# Substitutions in a minibinder modelled against immunity protein Imm1

The target was immunity protein Imm1 from Saccharothrix.

Target sequence: MRFTAGWTVHLPDSHRDGGEVRTIATAADVDALVVELGKDASEVAWIHHADRPLIPAPFTGEPGPDHILNAGIAYGYGYLGYLDPDHDFHHPVGDPASPVYHSDSEEFDAGSGIPVETLTSALKEFLATAQRPTCVDWTPASP

Starting binder sequence: MLTDEEYEELVRELISEYIGPGIEPTPQELELAVEFLKENGKEEPTKRNMRKVERYLAMKLRR

All structures and all statements about binding below came from computation, and none from experiment.

## Trial 1: K42T

K42T, in a binder loop, was predicted to be strongly helpful. Lys42 had hydrogen-bonded to the backbone of target Pro143, whereas Thr42 made no lasting contact. The binder shifted: its Lys47 and Arg48 reached target Ser105, and its Met50 reached target Phe59, while some contacts with target Pro58, Asp66 and Phe89 lapsed. The gain probably came from this repositioning. K42T was carried forward.

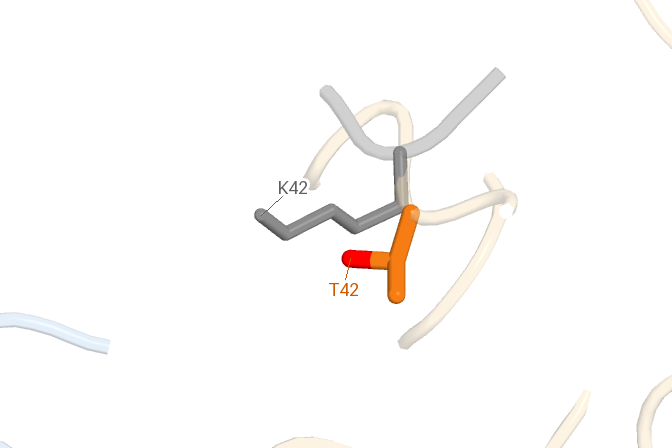
K42T, with the old binder laid onto the new pose and no target residue near enough to draw; close-ups show old side chains in gray, new ones in orange and target residues in blue. Each close-up shows one of several predicted models, with close polar atoms joined by dashes; a bond that most other predictions lack is treated as absent in the text.

## Trial 2: R55H

With R55H, in binder helix 3, predicted affinity fell sharply. Arg55 had packed against target Ile68 and Phe89 and formed a salt bridge with Glu106. Histidine kept Ile68 and added Leu83 but lost the other partners, presumably because it is shorter and mostly uncharged. The working design was unchanged.

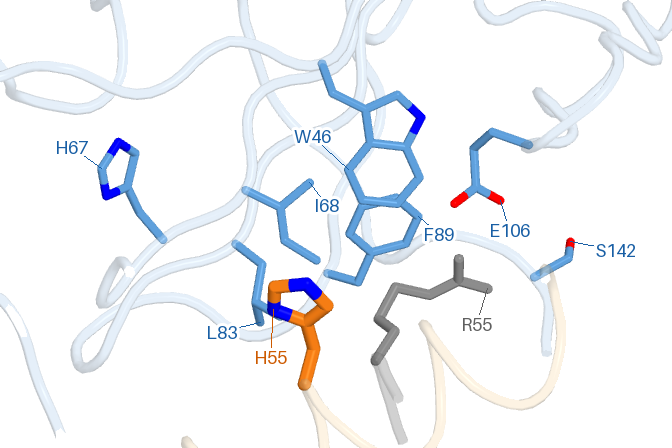
R55H with target Trp46, His67, Ile68, Leu83, Phe89, Glu106 and Ser142.

## Trial 3: A58M

The modelled interface improved with A58M, in helix 3. Ala58 had only grazed target Leu83, whereas methionine packed against target Pro58, His67, Ile68 and Leu83. Its long, flexible side chain apparently filled a largely nonpolar space beyond alanine's reach. A58M joined the working design.

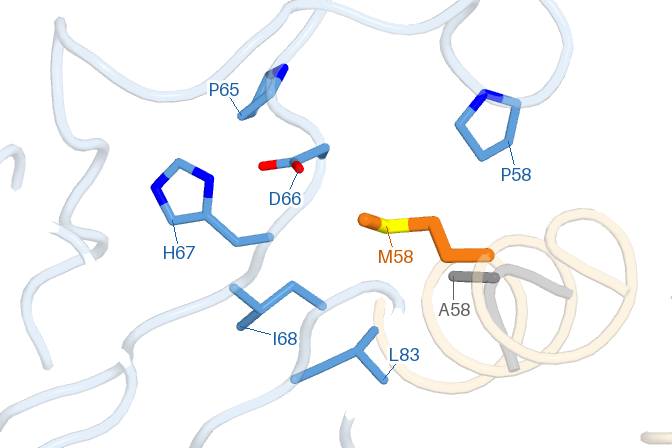
A58M with target Pro58, Pro65, Asp66, His67, Ile68 and Leu83.

## Trial 4: R51K and K52N

R51K and K52N, both in helix 3, together underperformed in silico and were dropped. Lys51 rested on target Trp46 as arginine had. Asn52 merely brushed target Glu106, giving up the packing and salt bridge of Lys52 with target Glu107, although binder Arg48 now paired with that glutamate. Removing the lysine's charge was the likelier cause, but the pair did not isolate it.

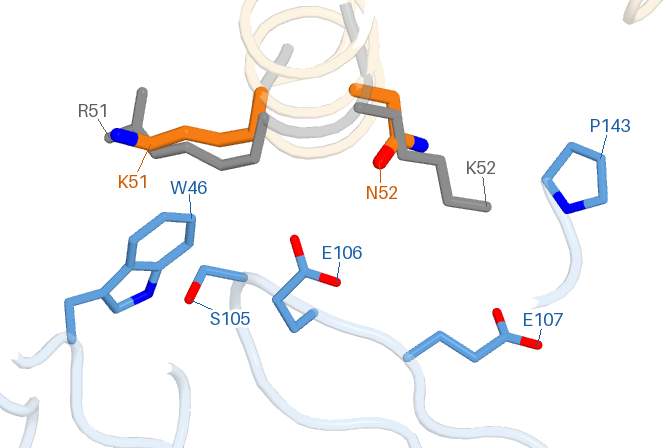
R51K and K52N with target Trp46, Ser105, Glu106, Glu107 and Pro143.

## Trial 5: V53I

V53I, in helix 3, was predicted to be harmless but brought no gain. Both side chains packed against target Phe59, which binder Glu54 now also touched. The position seemed to accommodate an extra carbon without profiting from it. Val53 stayed.

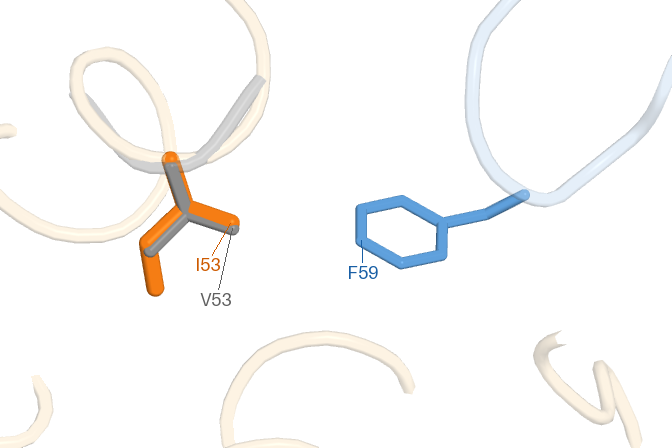
V53I with target Phe59.

## Trial 6: I15L and R55Y

Combining I15L in helix 1 with R55Y in helix 3 gave a design far inferior by the score. Binder residue 15 still packed on target Phe59. Tyr55 touched target Trp46, Ile68, Leu83, Phe89 and Glu106 but could not form a salt bridge, and binder Lys47 and Arg48 left target Ser105. As with histidine, new packing apparently did not replace arginine's charge, though I15L may have contributed. Neither was kept.

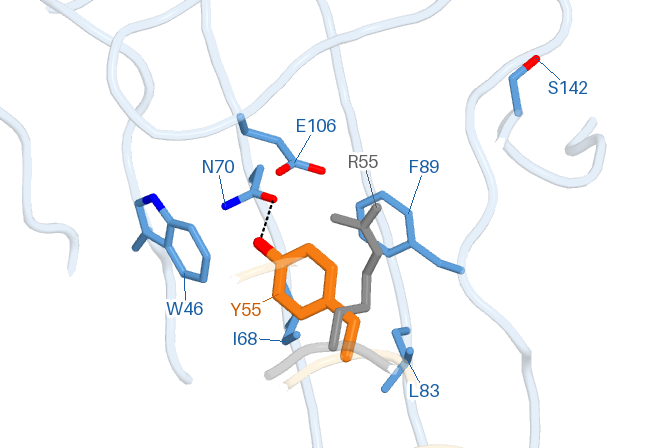
R55Y with target Trp46, Ile68, Asn70, Leu83, Phe89, Glu106 and Ser142.

## Trial 7: K52E

The helix 3 charge reversal K52E was predicted to be harmful and was discarded. Lys52 had formed a salt bridge with target Glu107, while Glu52 found no stable partner. Binder Arg48 again paired with Glu107 but lost its packing on target Ser105 and Glu106. Together with trial 4, this suggested that the acidic loop favored a positive charge at binder position 52.

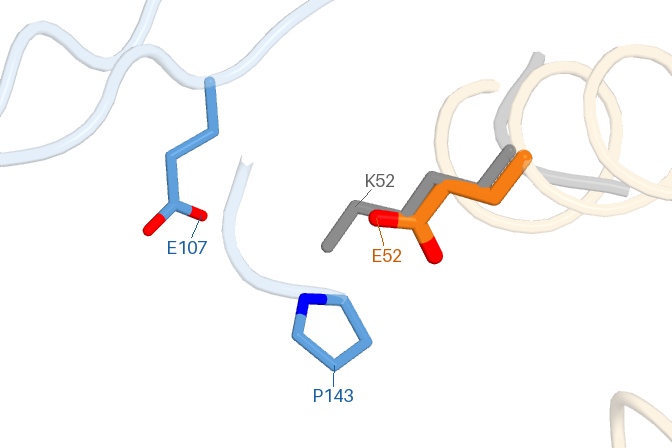
K52E with target Glu107 and Pro143.

## Trial 8: I19L and M58W

Predicted affinity fell when I19L in helix 1 accompanied M58W in helix 3. Leu19 preserved isoleucine's contact with target Phe59. Trp58 kept target Leu83 but exchanged Pro58, His67 and Ile68 for Ile55, Asp66, Asp84 and Pro85, suggesting that the rigid ring could not lie where methionine had. The pair alone could not apportion the loss, and both were dropped.

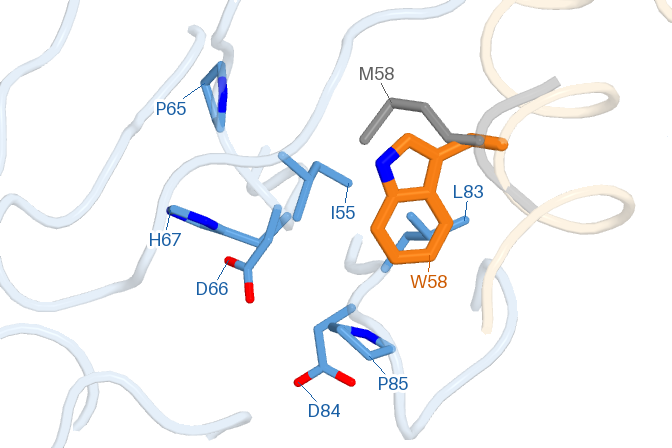
M58W with target Ile55, Pro65, Asp66, His67, Leu83, Asp84 and Pro85.

## Trial 9: M58W

On its own, M58W underperformed the working design in silico. Tryptophan packed on target Ile55, Pro58 and Leu83, again losing His67 and Ile68. I19L was therefore not needed for a decline, and fit appeared to matter more than bulk. Met58 was retained.

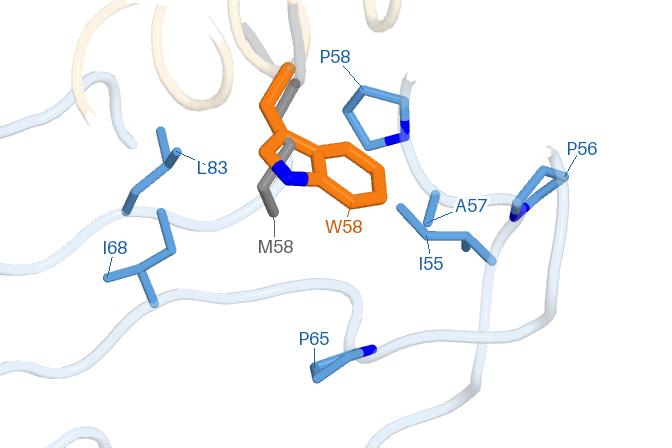
M58W with target Ile55, Pro56, Ala57, Pro58, Pro65, Ile68 and Leu83.

## Trial 10: R51Q

R51Q, in helix 3, left predicted affinity essentially level and was not adopted. Glutamine maintained arginine's packing on target Trp46 and also touched Ser105. A positive charge thus seemed dispensable here, and this tolerance pointed further toward K52N as the liability in trial 4.

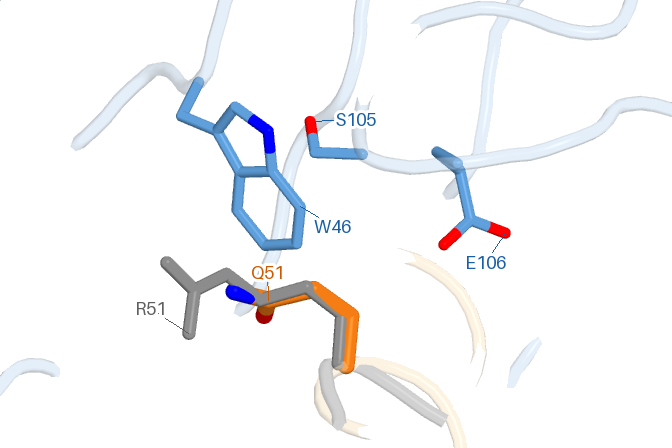
R51Q with target Trp46, Ser105 and Glu106.

## Trial 11: L57E and M59K

The modelled interface deteriorated greatly under L57E and M59K, both in helix 3. Glu57 kept leucine's contacts with target Pro58 and Phe59 and added a hydrogen bond to the Phe59 backbone, but binder Glu29 lost its own bond to that backbone. Lys59 formed a salt bridge with target Asp88 while giving up methionine's packing on Leu83. The new polar bonds may not have repaid the cost of placing charges against nonpolar surfaces. Neither substitution was kept.

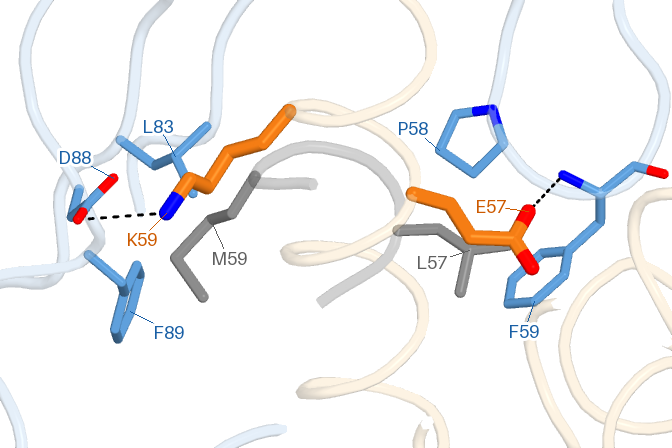
L57E and M59K with target Pro58, Phe59, Leu83, Asp88 and Phe89.

## Trial 12: L57Q

L57Q was predicted to be very harmful and was set aside. Glutamine still touched target Pro58 and Phe59, but binder Lys47 and Arg48 left target Ser105, and Arg48 lost its hydrogen bond to the Ser103 backbone. Since even an uncharged polar residue fared badly, position 57 probably needed hydrophobic character, which could also account for trial 11.

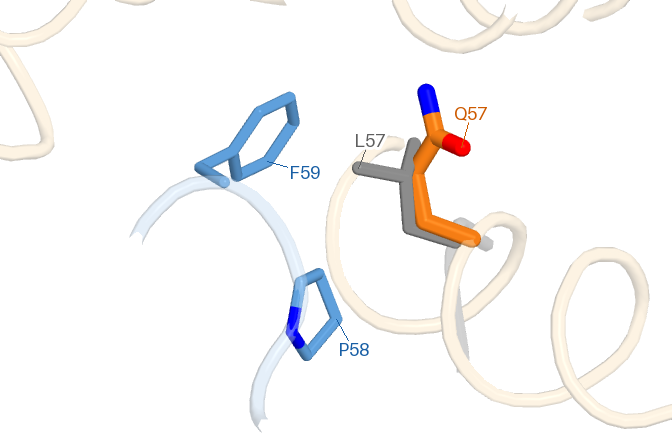
L57Q with target Pro58 and Phe59.

## Trial 13: A33S and T42R

A33S in helix 2 and T42R in the following loop together outperformed the working design in silico. Binder residue 33 remained at the fringe of target Phe59. Unlike threonine, Arg42 engaged the target, forming a salt bridge with Glu107 and a hydrogen bond to the Pro143 backbone. Binder Arg48 and Lys52 also gained salt bridges, with target Glu107 and Glu106 respectively. This charge network plausibly explained the gain, although neither substitution was tested alone. Both were carried forward.

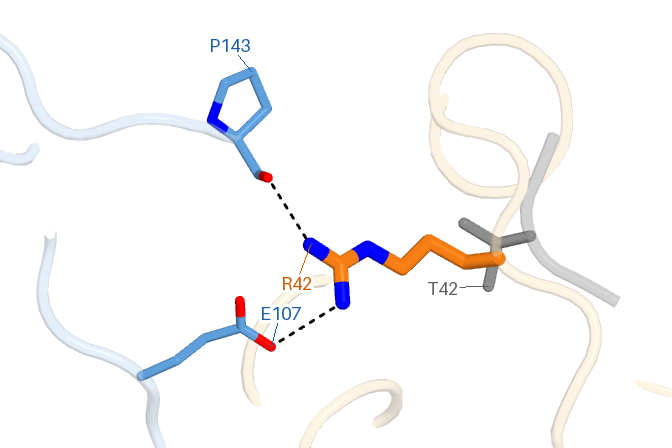
T42R with target Glu107 and Pro143.

## Trial 14: E29L

Predicted affinity dropped steeply with E29L, in helix 2. Glu29 had both packed on target Phe59 and hydrogen-bonded to its backbone, and leucine could only pack. Binder Ile23 and Pro25 also lost Phe59, while Tyr18 and Glu54 gained it. The hydrogen bond may have held this target loop in register, so that a more hydrophobic residue was no substitute. Glu29 stayed.

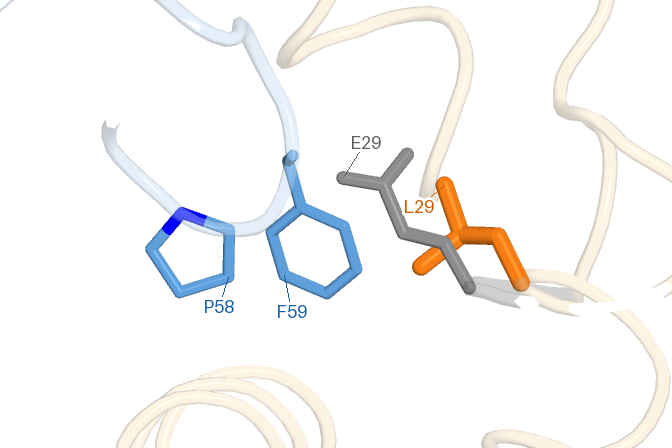
E29L with target Pro58 and Phe59.

## Trial 15: P25L

P25L, in the loop before helix 2, was inferior by the score. Leucine touched target Phe59 as proline had, but binder Val53 lost contact with it. The contacts explained little, though proline's rigidity may have helped shape the pocket around the ring. The working design kept Pro25.

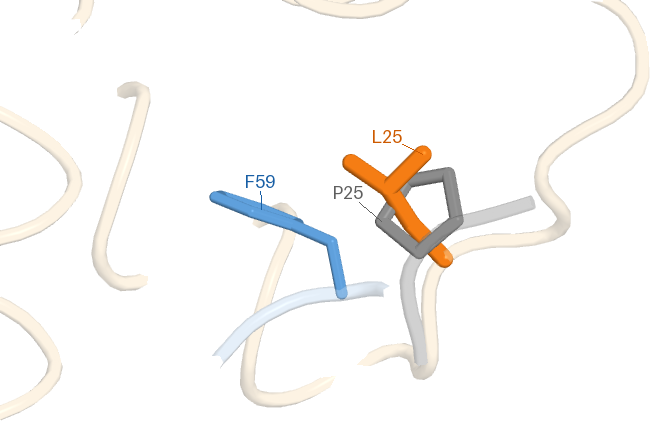
P25L with target Phe59.

## Trial 16: I15F and R42Q

With I15F in helix 1 and the loop substitution R42Q, the modelled interface deteriorated markedly. Phe15 still packed on target Phe59, although binder Pro25 no longer did. Gln42 only grazed target Pro143, forfeiting arginine's hydrogen bond there and its salt bridge with target Glu107; binder Arg48 also let go of Glu107. Either weaker charge pairing or crowding around Phe59 could have been responsible. Both substitutions were dropped.

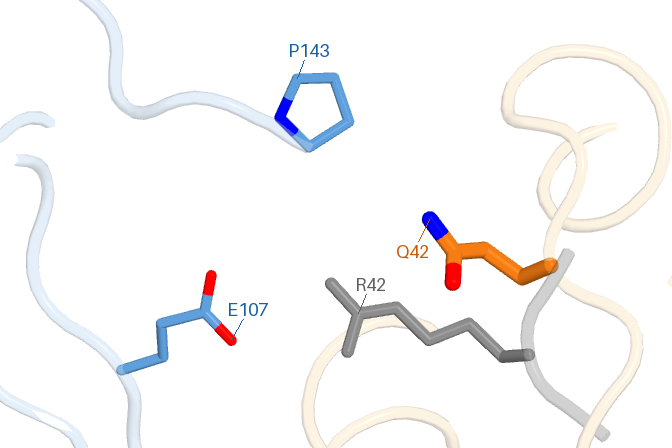
R42Q with target Glu107 and Pro143.

## Trial 17: M58W

Applied to the working design containing Ser33 and Arg42, M58W was again predicted to be harmful. As in trial 8, tryptophan left target Pro58, His67 and Ile68 for Ile55, Asp66, Asp84 and Pro85, keeping Leu83. The preference for methionine thus held in both backgrounds, and Met58 remained.

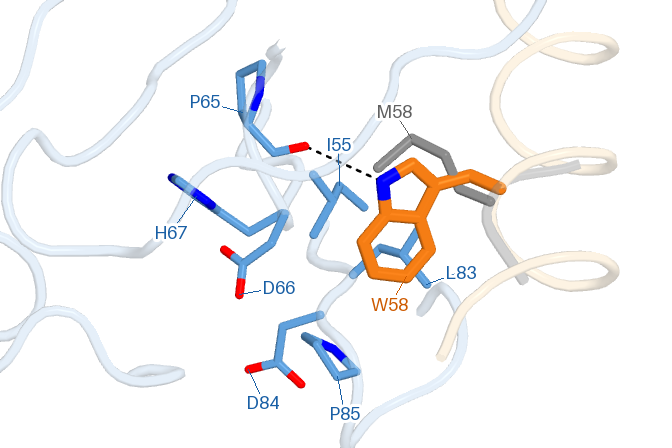
M58W with target Ile55, Pro65, Asp66, His67, Leu83, Asp84 and Pro85.

## Trial 18: R62I

R62I, near the end of helix 3, was roughly neutral by the score and was not adopted. Isoleucine kept the packing on target Pro85 but lost arginine's hydrogen bond to that backbone and its salt bridge with target Asp88. Binder Arg63 took over the hydrogen bond, which may have cushioned the change.

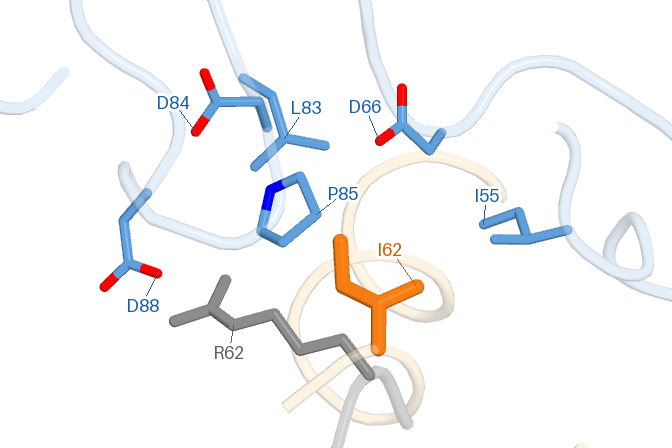
R62I with target Ile55, Asp66, Leu83, Asp84, Pro85 and Asp88.

## Trial 19: E24K

E24K, in the loop before helix 2, made no appreciable difference to predicted affinity. Neither side chain did more than skim target Phe59, so charge probably mattered little here. Binder Arg62 lost its hydrogen bond to target Pro85 without evident cost. Glu24 was retained.

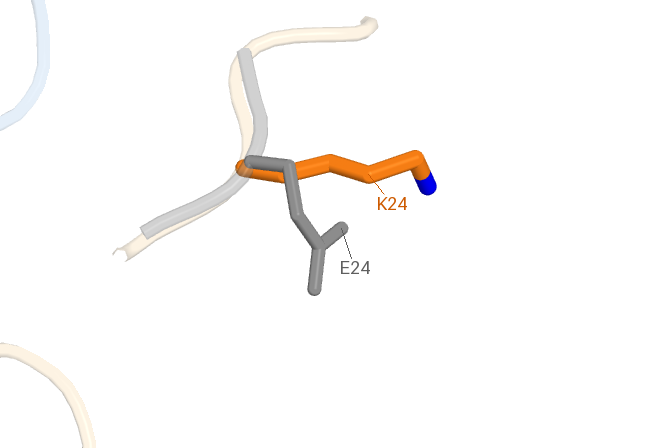
E24K, with no target residue near enough to draw.

## Final design and the preferences of Imm1

The best design came from trial 13. It carried A33S, K42R (by way of threonine) and A58M, and was far superior to the starting binder by the score, with a confidently predicted interface.

Final binder sequence: MLTDEEYEELVRELISEYIGPGIEPTPQELELSVEFLKENGREEPTKRNMRKVERYLMMKLRR

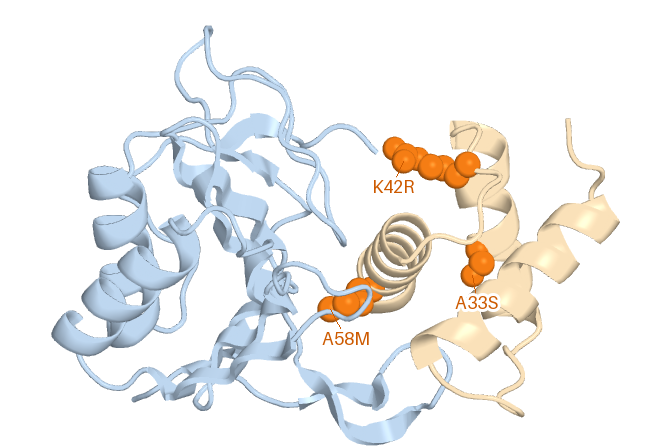
The final complex, with the target in pale blue, the binder in pale orange and side chains that differ from the start as orange spheres.

The predictions favored a largely hydrophobic pocket around target Phe59, formed by binder Ile15, Ile23, Pro25, Met50, Val53 and Leu57, with Glu29 hydrogen-bonding to the target backbone. Next to it, they favored flexible methionine at binder position 58, against target Pro58, His67, Ile68 and Leu83, over both alanine and tryptophan.

At target Glu106 and Glu107, the models preferred long, positively charged side chains, supplied by binder Arg42, Arg48, Lys52 and Arg55. Arg55 combined this role with packing on target Ile68 and Phe89. Charge alone did not explain position 42, however, since threonine had outperformed the original lysine as the pose shifted. Binder positions 24, 51, 53 and 62 tolerated the single substitutions tried.

The predictions argued against polar residues at binder position 57, leucine in place of Pro25 or Glu29, aromatic rings at 55 or 58, and loss of the positive charge at 52.